The target was a PP2C family protein-serine/threonine phosphatase from Pseudomonas aeruginosa, represented by this sequence: MVTPAPALAASKGHLLAIADGVSQCADGGLAARSSLQALALDYYATPETWAIVQSLDRLLLAQNRWLQANGGGQPLLTTLTALVLRGTRYTLAHVGDCRAYLWRDGELLRQTSDHVWEQPHMQHVLTRALGLDQHLVVEYLEGELGRGSQWLL

The starting design was a minibinder of 71 residues: RSLRDRPFLYIRIDDELEIYRFAHIPPSAPNAGILVPAPDRRPDVSDPRYARFFRAAGAEDLYEALVRALQ

Folding the sequences together gives this model.
């Protein structure tokens, strides 16, 4: 858990995230845990003048490099989806095949794309994950929340 | 259905912008992790929006377990 001081909550919002390590890793949970720890420890230390996307992107690119450097011949890979809630606005960062949904008017509205191969029988194979490639591209979305908004990550 | 067998994080923002959340990591997903803010706000289990959401997501039994745990 992470709790910013009230001033940081106002300027940088509240951070939520989910990560799921790829089962092929020797320690499948290490990639997910270390990535969540990096967010928890460092997100609120980024400059308050940075945009939320800028803060998230810098941290996720650094974590991607860390995972590659620390695999020791065994891939350290994880999916990650993060949601920052600041006032009435949201910022979503997504890598992998987990899905973020917004609940609206009786329907789950998928917000994210699956980062998998589009070919038949390949849709279980990730094209993006933390630790997978040197050149990480994170999917970002931003928008307004209504009161009573419900999300499923 | 699929919610029972995979990690998920449910999030509700109330009328005062307070964050309520429910985190689930099943035994079948031992490599997963979830990060949530403190303090841990308990869902208002009397709010029918929770029941409707979990029913629509095929996870009504998880909602019922949550209700029992919070009482």
């Amino acid at each position: 858990m992470v709790t910013p001081a009230p001033a940081l909550a106002a300027s940088k919002g509240h951070l939520l995230a989910i990560a799921d390590g790829v089962s092929q890793c020797a320690d499948g949970g290490l990639a997910a845990r270390s990535s969540l720890q990096a967010l928890a420890l460092d997100y609120y230390a980024t400059p308050e003048t940075w945009a939320i996307v800028q803060s998230l992107d810098r941290l996720l690119l650094a974590q991607n490099r860390w995972l590659q450097a620390n695999g020791g011949g065994q891939p350290l890979l994880t999916t990650l989806t993060a949601l920052v809630l600041r006032g009435t606005r949201y910022t979503l960062a997504h890598v992998g095949d987990c899905r973020a949904y917004l609940w609206r008017d009786g329907e789950l509205l998928r917000q994210t794309s699956d980062h998998v191969w589009e070919q038949p029988h390949m849709q279980h194979v990730l094209t993006r994950a933390l630790g997978l490639d040197q050149h990480l591209v994170v999917e970002y979305l931003e928008g307004e929340l209504g009161r009573g908004s419900q999300w499923l990550l | 259905r699929s919610l029972r067998d995979r990690p998920f994080l449910y999030i509700r923002i109330d009328d005062e912008l307070e964050i309520y959340r429910f985190a689930h990591i099943p035994p079948s997903a031992p490599n997963a992790g979830i990060l949530v803010p403190a303090p841990d706000r308990r869902p208002d289990v009397s709010d029918p929006r929770y029941a409707r959401f979990f029913r629509a997501a095929g996870a009504e039994d998880l909602y019922e377990a949550l209700v029992r745990a919070l009482q």

The site lay mainly along two target strands. The binder's first strand paired with the backbone at target Trp151 and Leu153, and its third strand with target Ala17 and Ala19, while its first helix rested against target Trp103, Leu108 and Leu152. All structures and binding effects described here were computed, and none was tested experimentally. Each candidate was made from the best design so far, called the reference, and compared with it.

The first candidate changed asparagine 31 to tyrosine and alanine 32 to phenylalanine. Binder Asn31 had nestled in a loop against target Gly21, Gly28 and Gly29, hydrogen bonding to their backbone at two points, while Ala32 touched target Asp20. With both mutations in place, the binder was predicted to underperform the reference by far. No reliable bound arrangement emerged, perhaps because such a close approach left no room for aromatic rings.

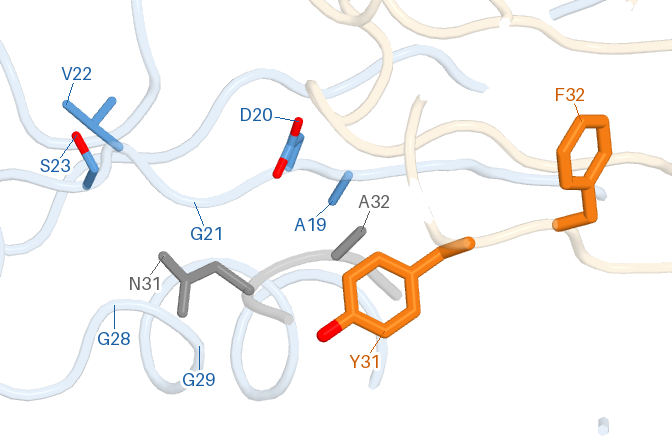
Asparagine 31 to tyrosine and alanine 32 to phenylalanine are overlaid on the earlier pose, old side chains gray and new ones orange, with target residues including Asp20, Gly21 and Gly29 in blue. Here and below, any dashes link polar atoms that lie close in one sampled model; some don't hold up in repeat predictions, and the text doesn't count them.

Next came proline 37 to serine, in the loop after the third strand, where the proline had leaned on target Leu16. The predicted consequence was essentially preserved binding. Ser37 hydrogen bonded with target Val2, His14 and Leu15 and touched target Tyr44. Serine has the backbone NH that proline lacks, but binder Val36 lost its backbone bond to target Val2, which may have offset the gains. The reference kept its proline.

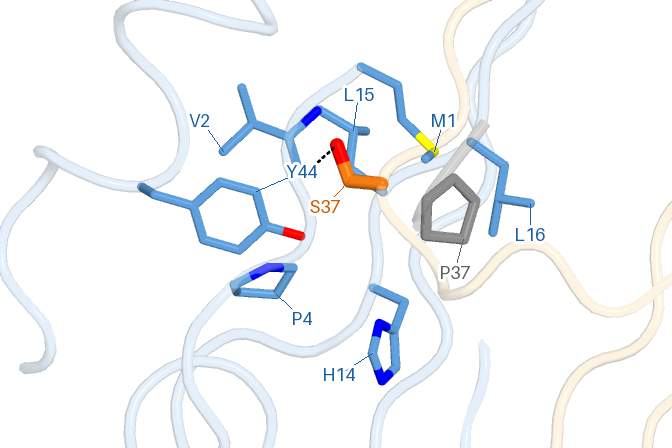
Proline 37 to serine is shown with target Val2, His14, Leu15, Leu16 and Tyr44.

Leucine 9 to threonine altered a first-strand residue that had lain against target Leu16 and Leu153 and paired with the latter's backbone. Set against the reference, the variant was predicted to bind far more weakly. It could not be placed confidently on the target, and a short, polar side chain was probably a poor partner for those leucines.

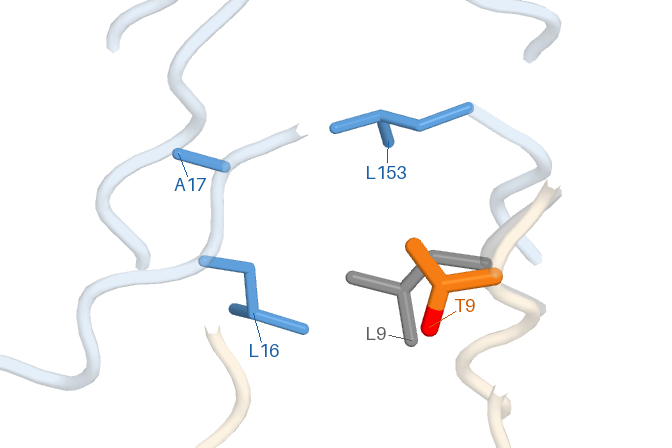
Leucine 9 to threonine appears beside target Leu16, Ala17 and Leu153.

Another candidate combined leucine 17 to valine with asparagine 31 to lysine. Binder Leu17, on the second strand, had touched target Gly87, and Asn31 had occupied the target's glycine-rich patch. Carrying this pair, the binder was expected to fall far below the reference. Its position on the target became uncertain. Both replacements of Asn31 had now fared badly, hinting that its compact amide mattered, although neither was made alone.

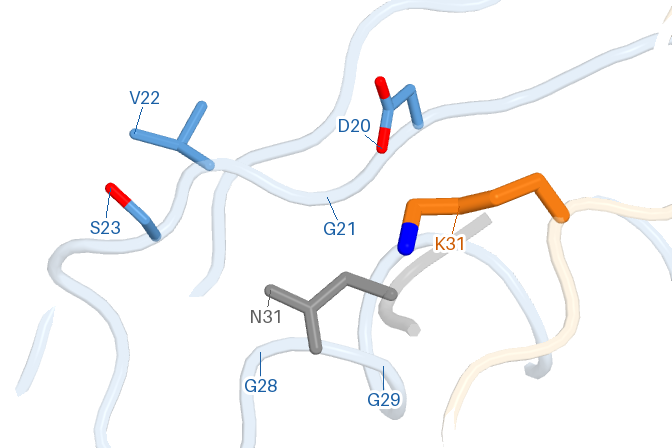
Asparagine 31 to lysine is overlaid on the earlier pose near target Gly21, Gly28 and Gly29.

Leucine 17 to isoleucine was then paired with phenylalanine 53 to tyrosine. Binder Leu17 had met target Gly87, while Phe53 projected from the first helix onto target Trp103, Leu108 and Leu152. The computed consequence was greatly weakened binding. Neither new residue kept a lasting contact, and binder Ile34 paired with target Met1 and Thr3, suggesting a shifted pose. A hydroxyl may have been unwelcome in the hydrophobic patch, though the isoleucine could also have contributed.

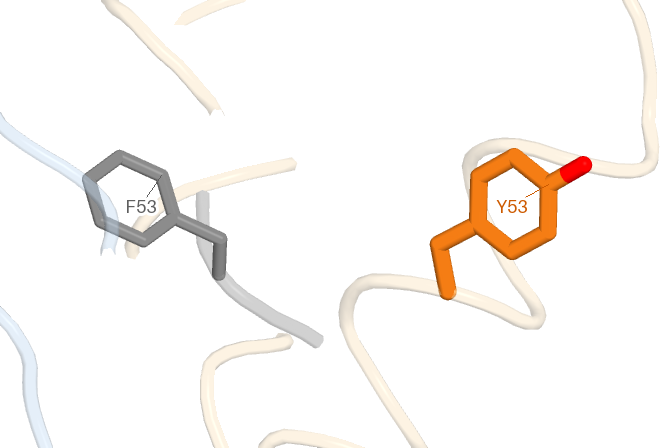
Phenylalanine 53 to tyrosine is shown with the old binder laid onto the new pose and no target residue near enough to draw.

Leucine 9 to tryptophan and proline 37 to phenylalanine enlarged two residues that had both touched target Leu16. Compared with the reference, this variant was modelled as a far weaker binder. No dependable pose was found. Two large rings around the same target leucine plausibly crowded the paired strands.

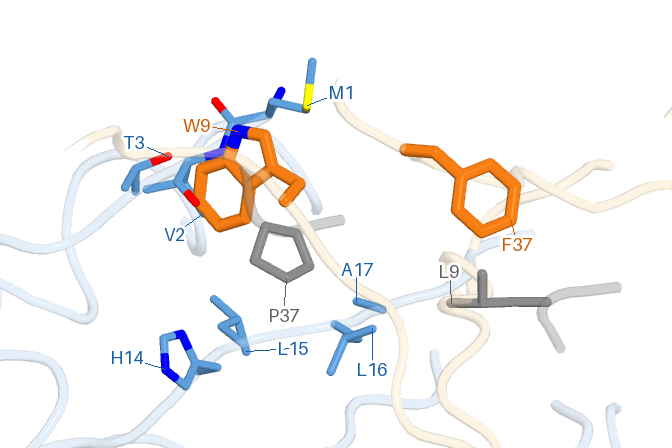
Leucine 9 to tryptophan and proline 37 to phenylalanine are overlaid on the earlier pose near target His14, Leu15 and Leu16.

The next mutations were leucine 35 to methionine and tyrosine 50 to threonine. On the third strand, Leu35 had contacted target Met1, Val2, Leu15 and Ala40, whereas binder Tyr50, in the first helix, had no consistent partner. With these in place, the binder was predicted to outperform the reference. Met35 still met target Leu15 and Ala40, Thr50 grazed target Gln150, and binder Phe53 gained contacts with target Tyr101 and Trp151. The flexible methionine may have fitted better, or the smaller threonine may have let the helix settle. Both mutations were carried forward.

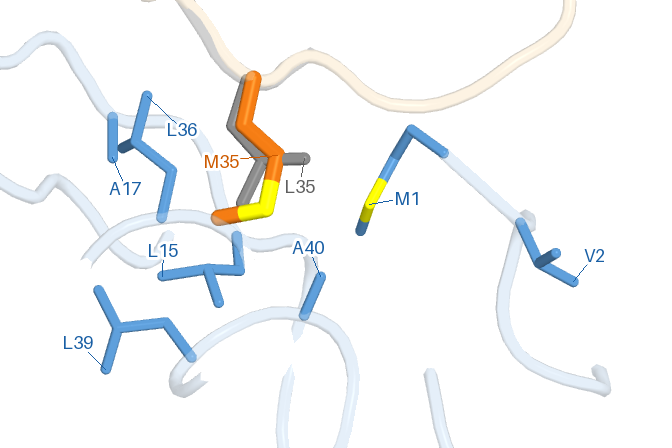
Leucine 35 to methionine is shown among target Leu15, Leu36, Leu39 and Ala40.

Leucine 3 to arginine changed a residue in the binder's opening loop that by then had no stable target contact. The predicted consequence was strengthened binding. Arg3 itself only brushed target Tyr101 and Leu152, but binder Arg1 and Arg6 formed salt bridges with target Asp20 and Asp97, respectively. The benefit therefore seemed indirect, with a more positive loop settling against acidic residues. This candidate became the reference.

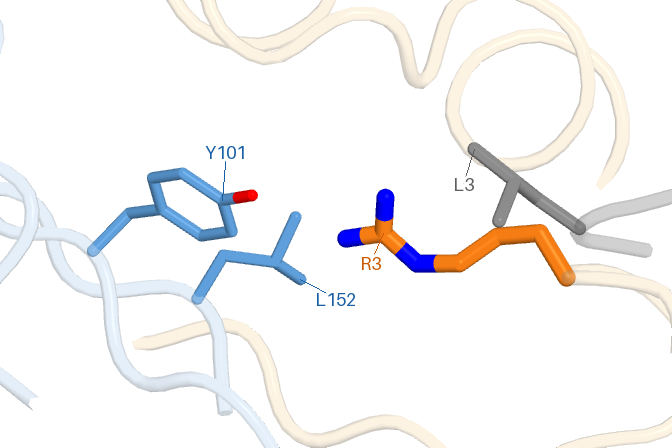
Leucine 3 to arginine appears with target Tyr101 and Leu152.

Proline 37 to asparagine came together with alanine 38 to valine. The proline had touched target Leu16, and the alanine target Met1 and Thr3. Variant and reference were predicted to bind about equally. Asn37 made hydrogen bonds with target Thr3, His14, Leu15 and Tyr44, and binder Val38 rested on target His14. Polar groups give up water to make such bonds, which may explain the lack of a net gain. Neither mutation was kept from this candidate.

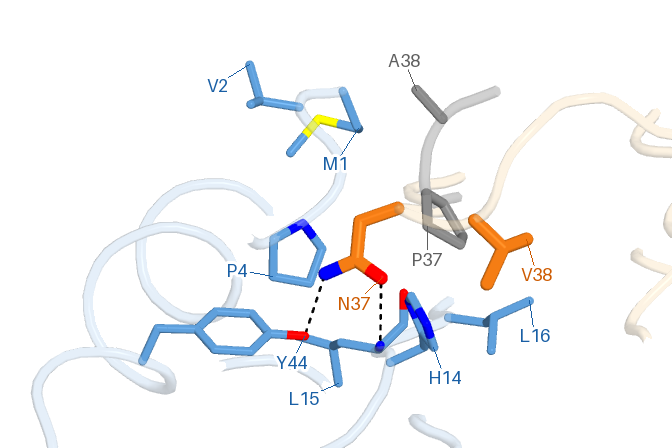
Proline 37 to asparagine and alanine 38 to valine are shown near target His14, Leu15 and Tyr44.

Methionine 35 to leucine, a reversion, was also combined with alanine 38 to valine. Binder Met35 had lain against target Leu15 and Ala40, and Ala38 against target Met1. With both changes, the binder was expected to underperform the reference. The new residues retained those contacts, but binder Ala32 and Val36 parted from target Asp20 and Leu16. Since the valine had been tolerated in the previous pairing, the result pointed tentatively to a preference for methionine at position 35.

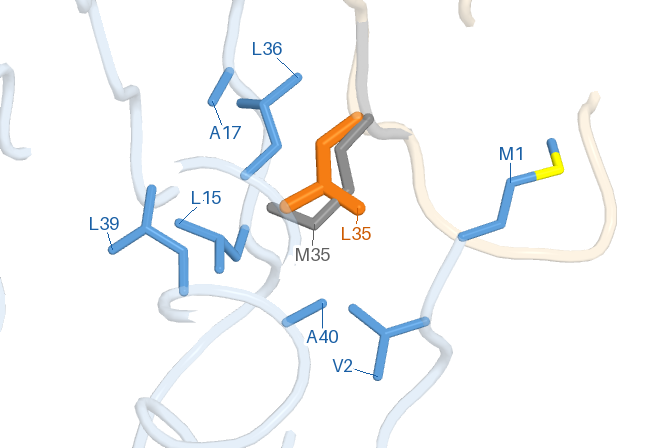
Methionine 35 to leucine is shown with target Met1, Leu15, Ala17 and Ala40.

Alanine 57 to tryptophan replaced a small first-helix residue that had touched target Tyr101. The modelled consequence was a large loss of binding. Trp57 reached target Leu108 and Leu152 instead, while binder Phe53 lost target Tyr101 and binder Arg49 lost its bond to target Gln150. The bulky ring probably pushed the helix out of its seat.

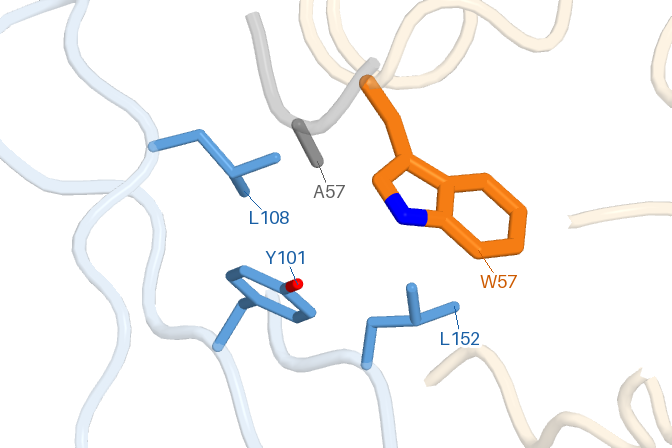
Alanine 57 to tryptophan appears among target Tyr101, Leu108 and Leu152.

Arginine 6 to asparagine was tried with alanine 56 to arginine. Binder Arg6 had formed the salt bridge to target Asp97, and Ala56, in the first helix, had touched target Leu108. Relative to the reference, the variant was predicted to bind far more weakly. It had no trustworthy pose to inspect. Removing the charge pair, forcing a long charged residue against a hydrophobic surface, or both could have been responsible.

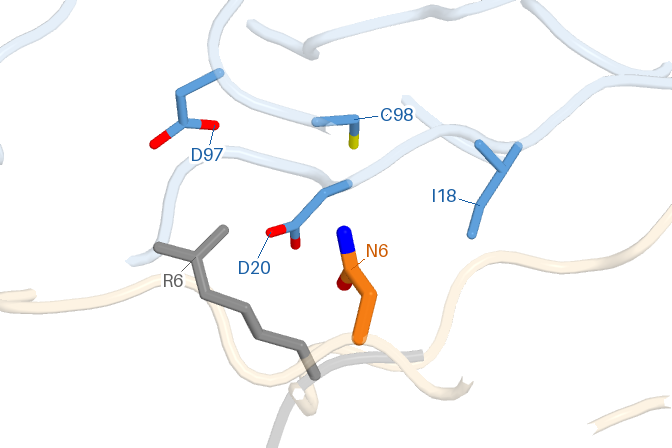
Arginine 6 to asparagine is shown near target Ile18, Asp20, Asp97 and Cys98.

Leucine 9 to alanine trimmed the side chain that had contacted target Leu16 and Leu153. With alanine there, the binder was predicted to underperform the reference. Ala9 preserved the backbone bond to target Leu153 but lost the packing against both leucines, and binder Arg6 lost its salt bridge. Together with the threonine and tryptophan candidates, this suggested that the position needed a hydrophobic side chain of about leucine's size.

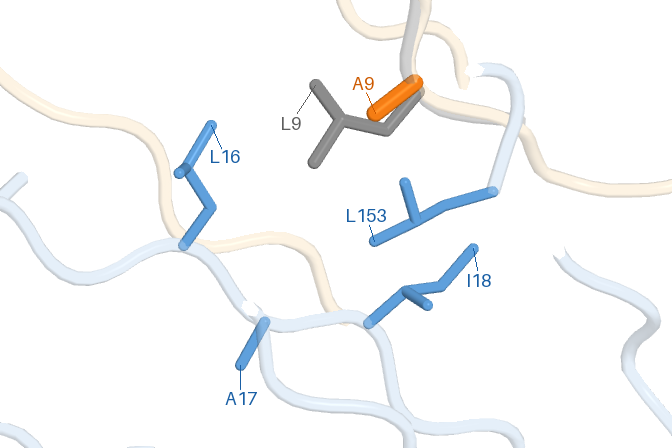
Leucine 9 to alanine appears beside target Leu16, Ile18 and Leu153.

Proline 37 to asparagine returned alongside leucine 62 to arginine. The proline had rested on target Leu16, while binder Leu62, in the second helix, only skimmed target Leu152. The computed consequence was stronger binding. Asn37 bonded through its backbone to target His14 and Leu15 and touched target Val2 and Tyr44, while binder Arg62 made only glancing contact with target Leu152 and Leu153. The asparagine had brought no gain in its earlier pairing, so the arginine or the combination may have mattered, but the contacts did not settle this. Both entered the reference.

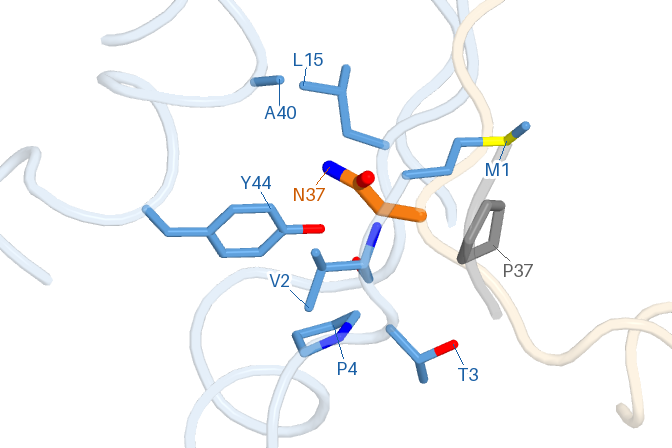
Proline 37 to asparagine is shown with target Val2, Leu15 and Tyr44.

Arginine 49 to glutamine altered a first-helix residue whose backbone had bonded to target Gln150. The variant was expected to bind about as tightly as the reference. Gln49 hydrogen bonded to target Trp103 instead, apparently an even trade, and the reference kept its arginine.

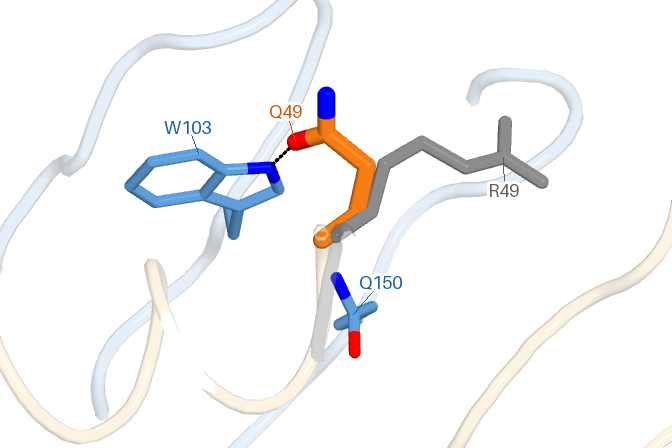
Arginine 49 to glutamine appears with target Trp103 and Gln150.

Arginine 6 to leucine and alanine 32 to glutamate changed the residues that had faced target Asp97 and Asp20, respectively. With these in place, the binder was predicted to trail the reference by a wide margin. Binder Leu6 found no steady partner, and Glu32 brought a negative charge close to target Asp20. Losing an attraction while adding a repulsion likely suited this acidic region poorly, though the two effects could not be separated.

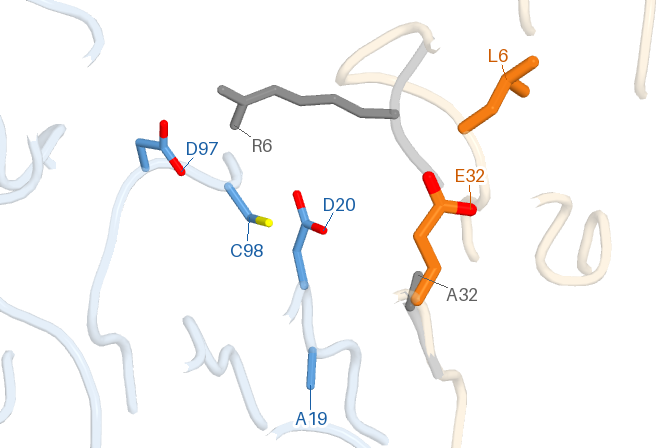
Arginine 6 to leucine and alanine 32 to glutamate are shown near target Asp20 and Asp97.

Isoleucine 11 to threonine was combined with isoleucine 34 to leucine. Binder Ile11, on the first strand, had pressed against target Leu16 and Trp151, and Ile34, on the third, against target Ile18. The predicted consequence was much weaker binding. Leu34 still touched target Ile18, whereas Thr11 retained only its backbone bond to target Trp151. Lost hydrophobic packing at position 11 was thus the likelier cause, echoing position 9.

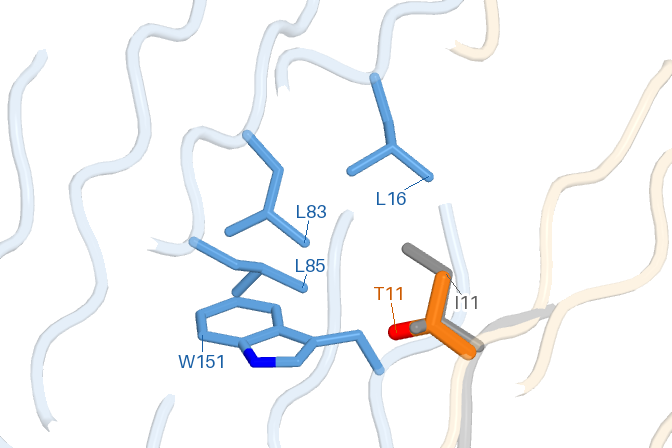
Isoleucine 11 to threonine appears among target Leu16, Leu83, Leu85 and Trp151.

Asparagine 37 to aspartate was paired with threonine 50 to valine. The asparagine had contacted target Val2, His14, Leu15 and Tyr44, and the threonine had hydrogen bonded to target Gln150. Against the reference, the variant's computed binding was about the same. Asp37 kept the backbone bonds and added a hydrogen bond to target Tyr44, while Val50 merely grazed target Gln150. Either both changes were minor or they cancelled, and neither was retained.

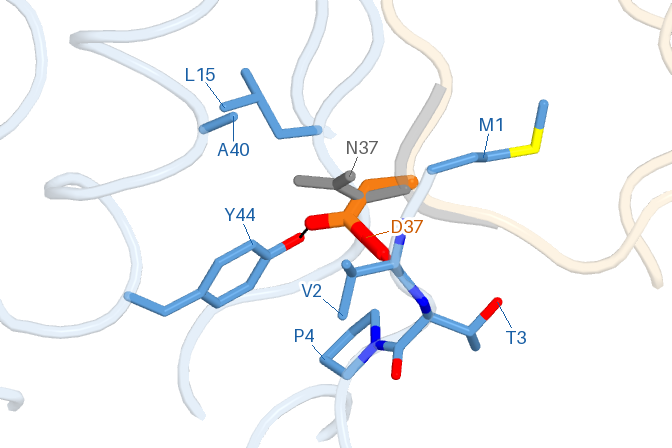
Asparagine 37 to aspartate is shown with target Pro4, Leu15 and Tyr44.

The best design overall carried leucine 3 to arginine, leucine 35 to methionine, proline 37 to asparagine, tyrosine 50 to threonine and leucine 62 to arginine. It was predicted to bind far better than the starting design, through a confidently modelled interface, and had this sequence: RSRRDRPFLYIRIDDELEIYRFAHIPPSAPNAGIMVNAPDRRPDVSDPRTARFFRAAGAEDRYEALVRALQ

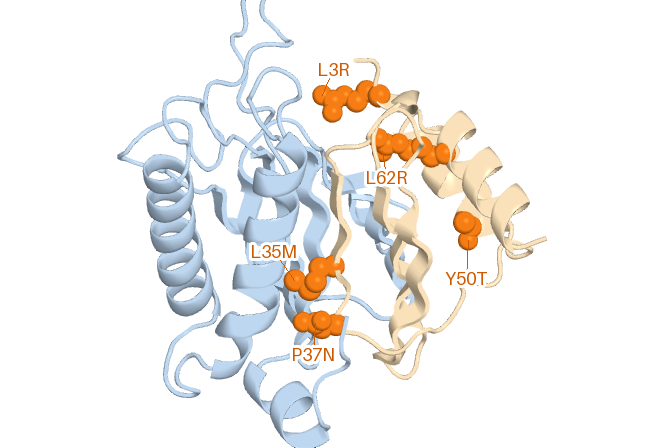
The whole final complex is shown with the target pale blue, the binder pale orange and the side chains that differ from the start as orange spheres.

Against this target, the predictions favored paired strands backed by well-fitted hydrophobic side chains: binder Leu9 and Ile11 around target Leu16, and probably methionine at position 35 against target Leu15, Leu36, Leu39 and Ala40. In the first helix, they favored Phe53 on the patch around target Tyr101, Trp103 and Leu152, with small residues at binder positions 56 and 57. They also favored a positive opening loop, whose Arg1, Arg3 and Arg6 paired in the final model with target Asp20, Asp114 and Asp97, respectively. Compact Asn31 and Ala32 appeared worth keeping in the binder, while position 37 accepted several small polar residues. The changes to avoid, some judged only in pairs, were short or polar side chains at binder positions 9 and 11, added bulk at 9, 31, 32, 56 or 57, a hydroxyl on the ring at 53, and negative charge beside target Asp20.